The target was a bacterial metal-sulfur cluster assembly factor, possibly a single domain of the full protein, with the sequence: MTGIKAAARLIPHPGRRPAEPKEAPVTEPAALDAEAVRTALRGVLDPELGLDIVSLGLVETIESAPGNLSVGLIMTALACPLHGHLAREAEAALRRAAPGGTAVSVRVLDAPAWTPVRMAPEARRRLGW

The site was formed mostly by loops, with short helical stretches alongside. The starting binder was a 63-residue minibinder that faced it with two helices: DDEEEYELLVKLKKAFMRELGKTYRYNKKNGLPNPEEEYVREQEEFNKYVDKVLEEYRRKKRQ

A model of the two together, with the target as the first chain:
């Protein structure tokens, strides 16, 4: 048995196996900074509008730490059939950009609602706004 | 697999984005505020409209 033995939890064993892991100290991949995250996400296009999700203002949260990257997306009003697709594309883009071994999570948030002021000026111009 | 439904959704989304753009440009040109509540309300109303359109499309498809 590697790691903590289940029997130790049921019956306390003061003579548990070594406190230290046999492998080298746990090293986690370096955290990807927020700008690098956004750069990777600029490669993800909204298939209906043809604009990247960063410029559209869909990236709501970025939580990046060593070994763990979590991104929350919001969607424009009309995207229900495509929500899962965009999240999967974003996850793939982040996995390619993140150091190996990074746990990547992308999810679609229910709030806040997307609004036009979230778009980059360039994205508004490309839509003819 | 329903290409017609997909194309319908794309058209509806583009039309909605075009209408939002008109509101945005009008407010900006006239120095009017762009309150988030207005856009949220427009999106909610549009989502209801889309639900009706999709329901009718799907009903006709089953005939």
């Amino acid at each position: 048995m590697t790691g903590i033995k289940a029997a130790a939890r049921l019956i306390p064993h003061p003579g548990r196996r070594p406190a230290e892991p046999k492998e080298a100290p746990v090293t986690e991949p370096a955290a990807l900074d927020a700008e690098a995250v956004r750069t990777a996400l600029r490669g993800v296009l909204d298939p209906e509008l043809g604009l990247d999700i960063v410029s559209l203002g869909l990236v709501e949260t970025i939580e990046s730490a060593p070994g763990n990257l979590s991104v929350g997306l919001i969607m424009t009003a009309l995207a229900c059939p495509l929500h899962g697709h965009l999240a999967r594309e974003a996850e793939a883009a982040l996995r390619r950009a993140a150091p190996g071994g990074t746990a990547v999570s992308v999810r679609v948030l229910d709030a806040p609602a997307w609004t036009p002021v979230r778009m980059a000026p360039e994205a508004r111009r490309r839509l003819g706004w | 697999d329903d290409e017609e439904e997909y194309e319908l959704l794309v058209k509806l989304k583009k039309a909605f984005m075009r209408e939002l753009g008109k509101t945005y440009r009008y407010n900006k040109k006239n120095g009017l505020p762009n309150p988030e509540e207005e856009y949220v309300r427009e999106q909610e109303e549009f989502n209801k409209y889309v639900d009706k359109v999709l329901e009718e499309y799907r009903r006709k498809k089953r005939q």

All structures were computed, and every statement about binding is a prediction drawn from a modeled interface, with no measurement behind it. Each design was compared with its parent, the best sequence up to that point.

The first design, K13Q/R25E/V50F, was predicted to be damaging. In the parent, K13 formed salt bridges with target D46 and E48, R25 hydrogen-bonded to the backbone of target G128, and V50 rested on target L78. The mutant could not be placed reliably on the target. Lost positive charge or added bulk may have contributed, but the mutations could not be separated.

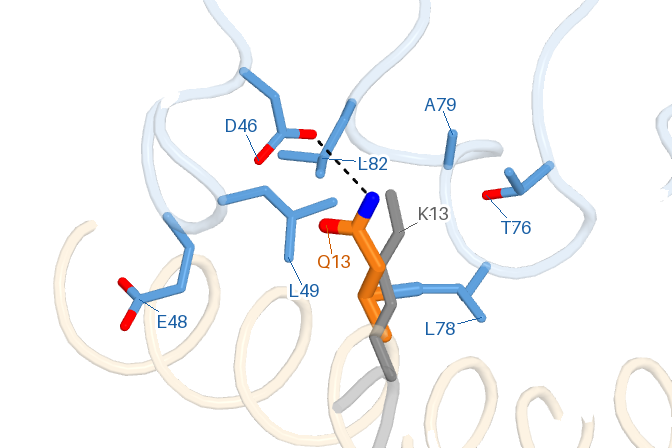
K13Q near target D46, E48, L49 and T76, with the old side chain in gray, the new one in orange and target residues in blue. The close-ups each come from a single predicted structure, whose polar contacts are dashed; the text follows the consensus of the predictions, so the two can differ.

L12W/E36R/V50T was also predicted to be damaging. Binder L12 had made no steady contact, whereas E36 had lain against target T115 and V50 against target L78. The design reversed one charge and made a hydrophobic contact more polar, but its uncertain pose left the cause open.

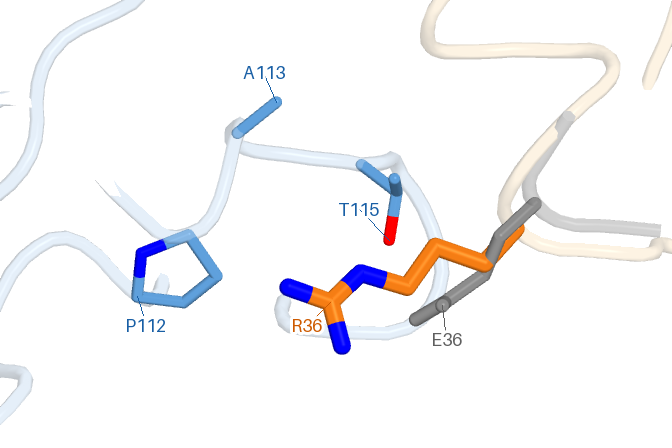
E36R beside target P112, A113 and T115.

For L9E/Y24L, the prediction was again damaging, and no dependable complex emerged. Binder L9 had covered target P81, while Y24 had stacked against target R124 and W129 and hydrogen-bonded to R124. Either a charge against the proline or the loss of the aromatic ring could have been responsible.

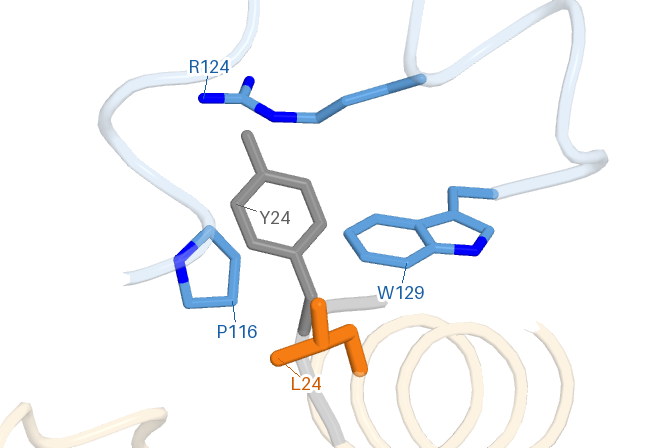
Y24L beside target P116, R124 and W129.

K13H/Y24W/Y39F was predicted to be advantageous and became the parent. Binder H13 gave up the lysine's salt bridges and only grazed the target. W24, however, spread across target P116 and V117 as well as R124 and W129, and F39 added target T115 to its contact with P116. New hydrogen bonds ran from binder K28, E36 and Q43 to target W129, T115 and T76, respectively. Broader packing plausibly outweighed the lost charge pairing, although no single mutation could yet be credited.

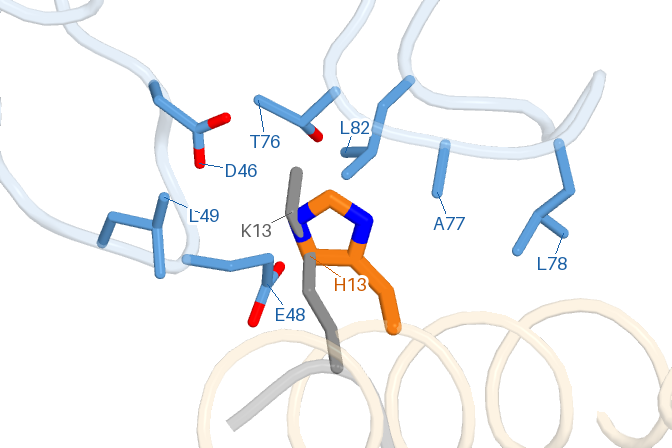
K13H near target D46, E48, L49 and T76.

F16Y was predicted to be advantageous and was carried forward. Both rings lay on target A77, while binder H13 gained contact with target P81 and K14 lost contact with target E48. The added hydroxyl offered a hydrogen-bond donor, but this model showed no such bond, so the gain was not clearly explained.

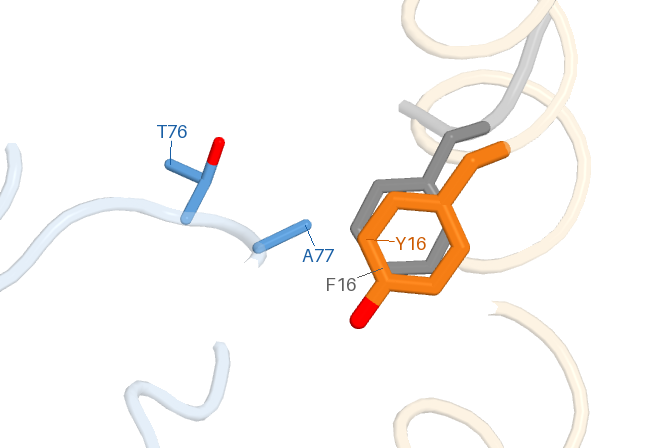
F16Y beside target T76 and A77.

The prediction for D2S/E42M was advantageous, and both mutations were kept. Neither position touched the target steadily before or after. Removing two negative charges may have acted indirectly, but the contacts gave no explanation.

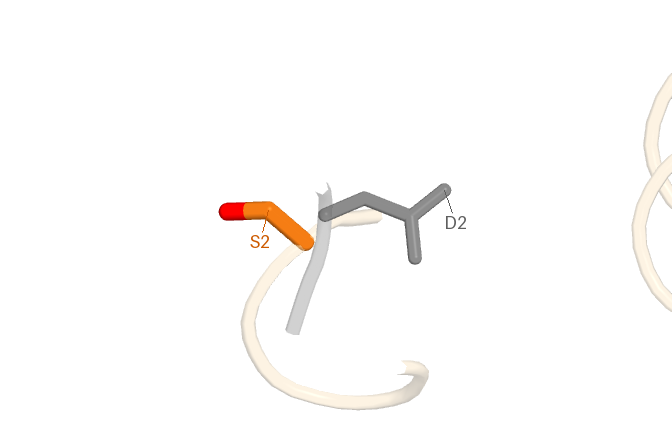
D2S, with no target residue close enough to be drawn.

K11R was predicted to be tolerated, with no appreciable change, and was not retained. It exchanged one positive side chain for another at a position without steady target contact.

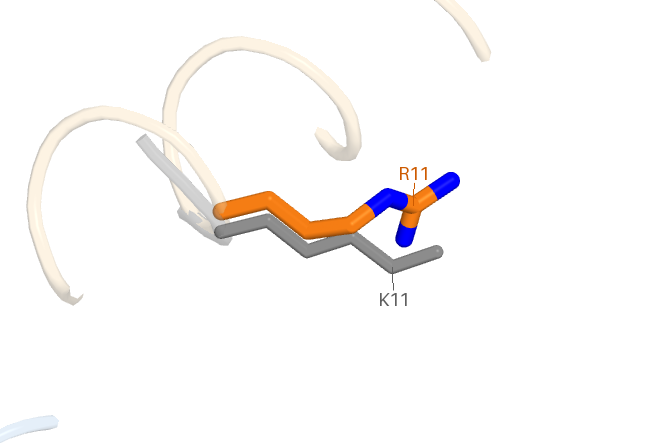
K11R, with no target residue near enough to appear.

W24N/N34Q was predicted to be severely damaging. Binder W24 had spanned target P116, V117, R124 and W129, whereas N34, in the binder's loop, had merely brushed V117. The mutant had no trustworthy pose. Replacing the broad indole with a small amide was the likelier cause, though the mutations were not separated.

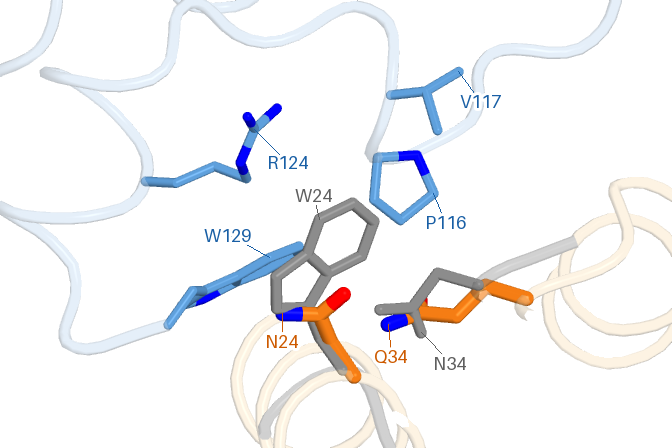
W24N and N34Q with target P116, V117, R124 and W129.

The reversion W24Y was predicted to be damaging. Tyrosine regained its hydrogen bond to target R124 and still met P116 and W129, but it no longer reached V117, and binder L20 lost contact with target W114. This isolated a benefit of tryptophan and suggested that covering the patch was worth more than the hydrogen bond.

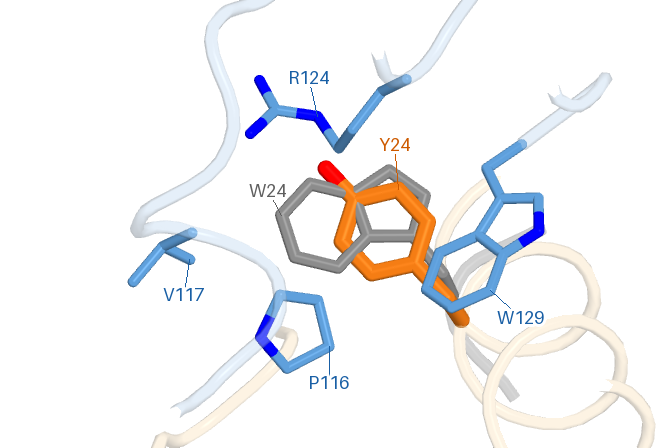
W24Y beside target P116, V117, R124 and W129.

A damaging effect was predicted for Y16L/N47T. In the current parent, Y16 hydrogen-bonded to the backbone of target T76, and N47 to the backbone of target L78 and A79. Leucine packed against target A77 and L78 but could not hydrogen-bond, and threonine only skimmed A77. Binder Y6 and V10 also lost contact with target P81. Contacts gained elsewhere apparently did not make up for these losses.

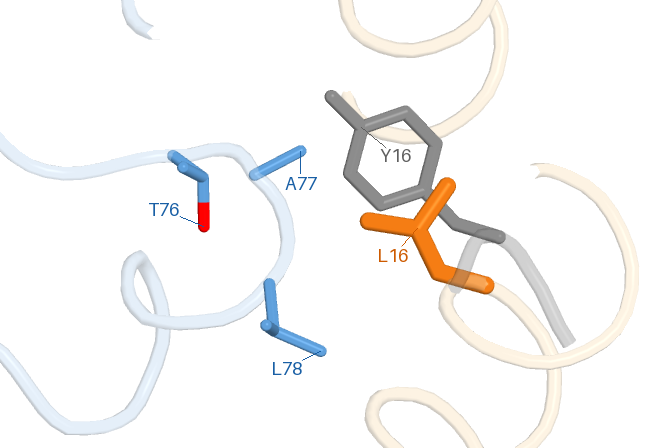
Y16L beside target T76, A77 and L78.

W24Q on its own was predicted to be strongly damaging. Glutamine still touched target P116 and W129 but lost V117 and R124, and the hydrogen bonds from binder K28 and E36 disappeared. Together with the other variants at position 24, this pointed to a need for a large aromatic surface.

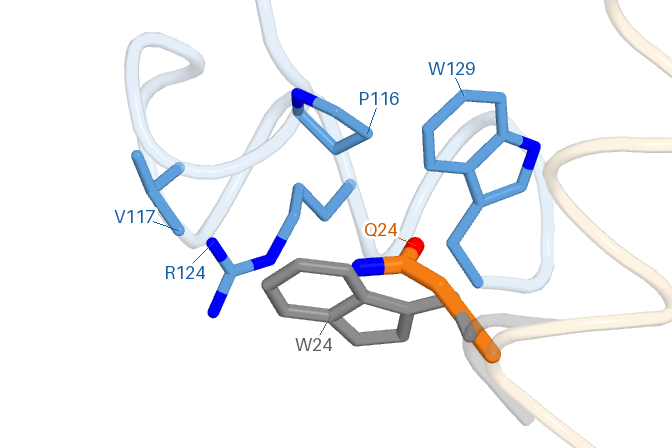
W24Q beside target P116, V117, R124 and W129.

With Y16V, the predicted effect was highly damaging. Valine made no steady target contact, giving up both the hydrogen bond to T76 and the packing on A77. Binder H13, L20 and F46 lost contacts too. The position seemed to need a side chain long enough to reach the loop, ideally with a donor at its tip.

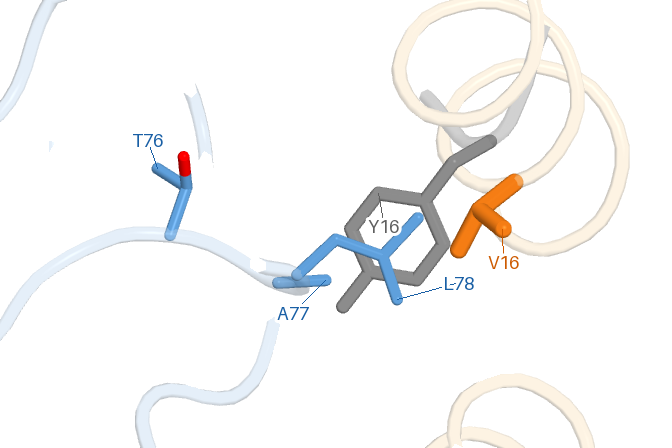
Y16V beside target T76, A77 and L78.

K14R/L20I was predicted to be advantageous and became the new parent. Binder K14 had hardly reached target E48, but R14 formed a salt bridge with it. I20 kept contact with target W129 and traded W114 for P116, while binder M17 moved from target L49 to W114 and H13 gained target C80. The charge pair and the rearranged packing could each have helped.

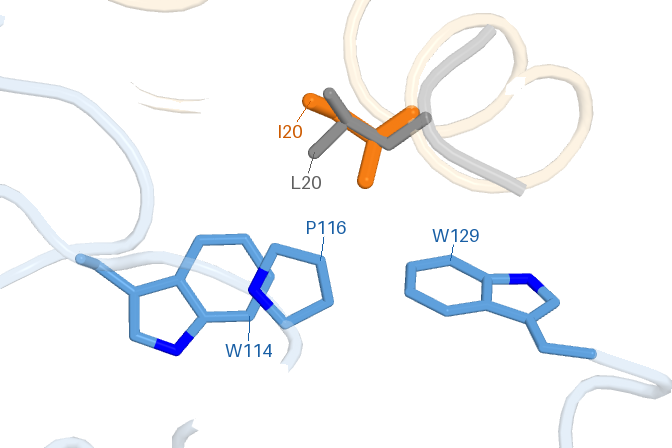
L20I beside target W114, P116 and W129.

F39I was predicted to be severely damaging. Isoleucine still touched target T115 and P116, but binder E36 lost its hydrogen bond to T115 and its contact with V117, and Q43 no longer packed on target A77. The flat ring may have seated the second helix in a way that a branched side chain could not.

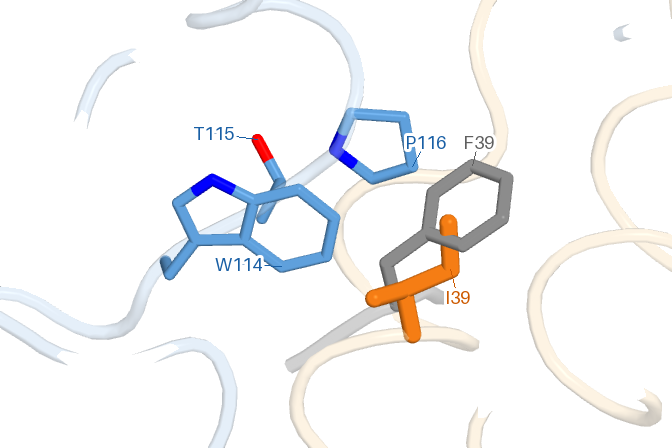
F39I beside target W114, T115 and P116.

E36N/Q43R was predicted to be strongly damaging. The shorter N36 lost steady contact with target T115 and V117. Binder Q43 had hydrogen-bonded to the backbone of target T76, L78 and W114, but arginine kept only the bond to W114. An amide can both donate and accept hydrogen bonds, which may have suited it to bridging these loops, although either mutation could have driven the loss.

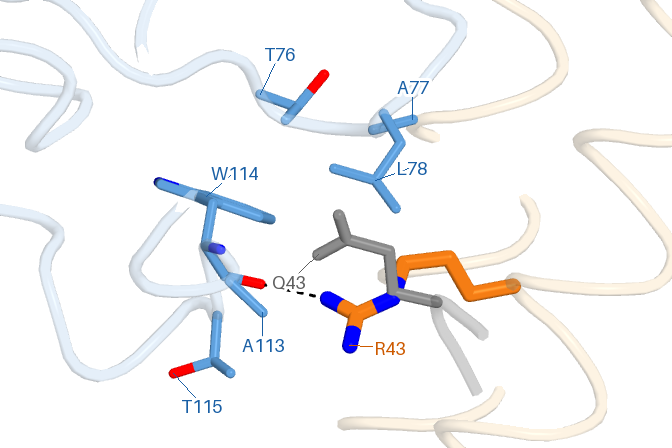
Q43R among target T76, A77, L78 and W114.

For G21L, the prediction was highly damaging, and the binder could not be positioned with confidence. Glycine had made only glancing contact with target W129, so a leucine probably crowded a spot where the helix passed close to the target.

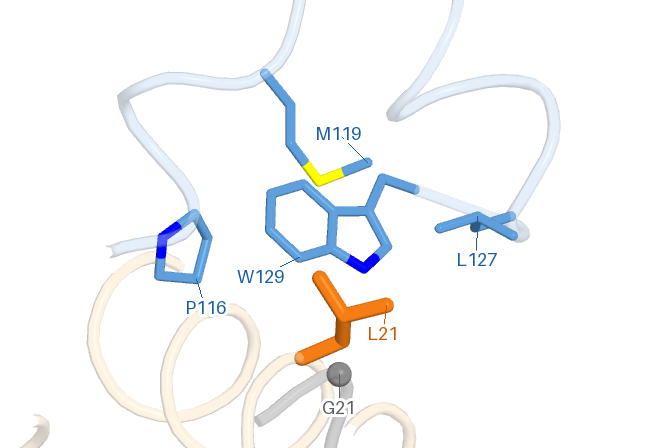
G21L near target P116, M119, L127 and W129.

The best design overall carried D2S/K13H/K14R/F16Y/L20I/Y24W/Y39F/E42M. It had a confidently modeled interface and was predicted to bind far better than the starting binder: DSEEEYELLVKLHRAYMREIGKTWRYNKKNGLPNPEEEFVRMQEEFNKYVDKVLEEYRRKKRQ

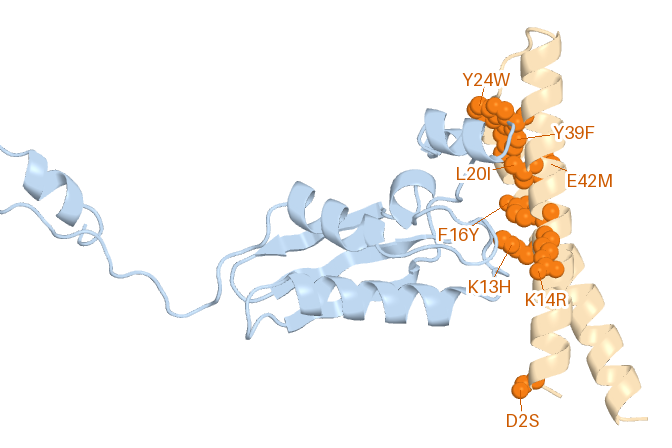
The final complex, with the target in pale blue, the binder in pale orange and side chains that differ from the start as orange spheres.

Taken together, the predictions favored a binder that covered the target patch of P116, V117, R124 and W129 with tryptophan at binder position 24, supported by hydrophobic residues at 17 and 20, an aromatic ring at 39 and glycine at 21. Along the target loop from T76 to A79, they favored side chains able to hydrogen-bond to the backbone, namely tyrosine at 16 and the amides Q43 and N47. Binder E36 paired with target T115, R14 with target E48, and Y6, L9, V10 and H13 covered target P81, although these were never tested singly. The changes most clearly disfavored were a smaller or nonaromatic residue at 24, short or branched aliphatic residues at 16 and 39, and added bulk at 21.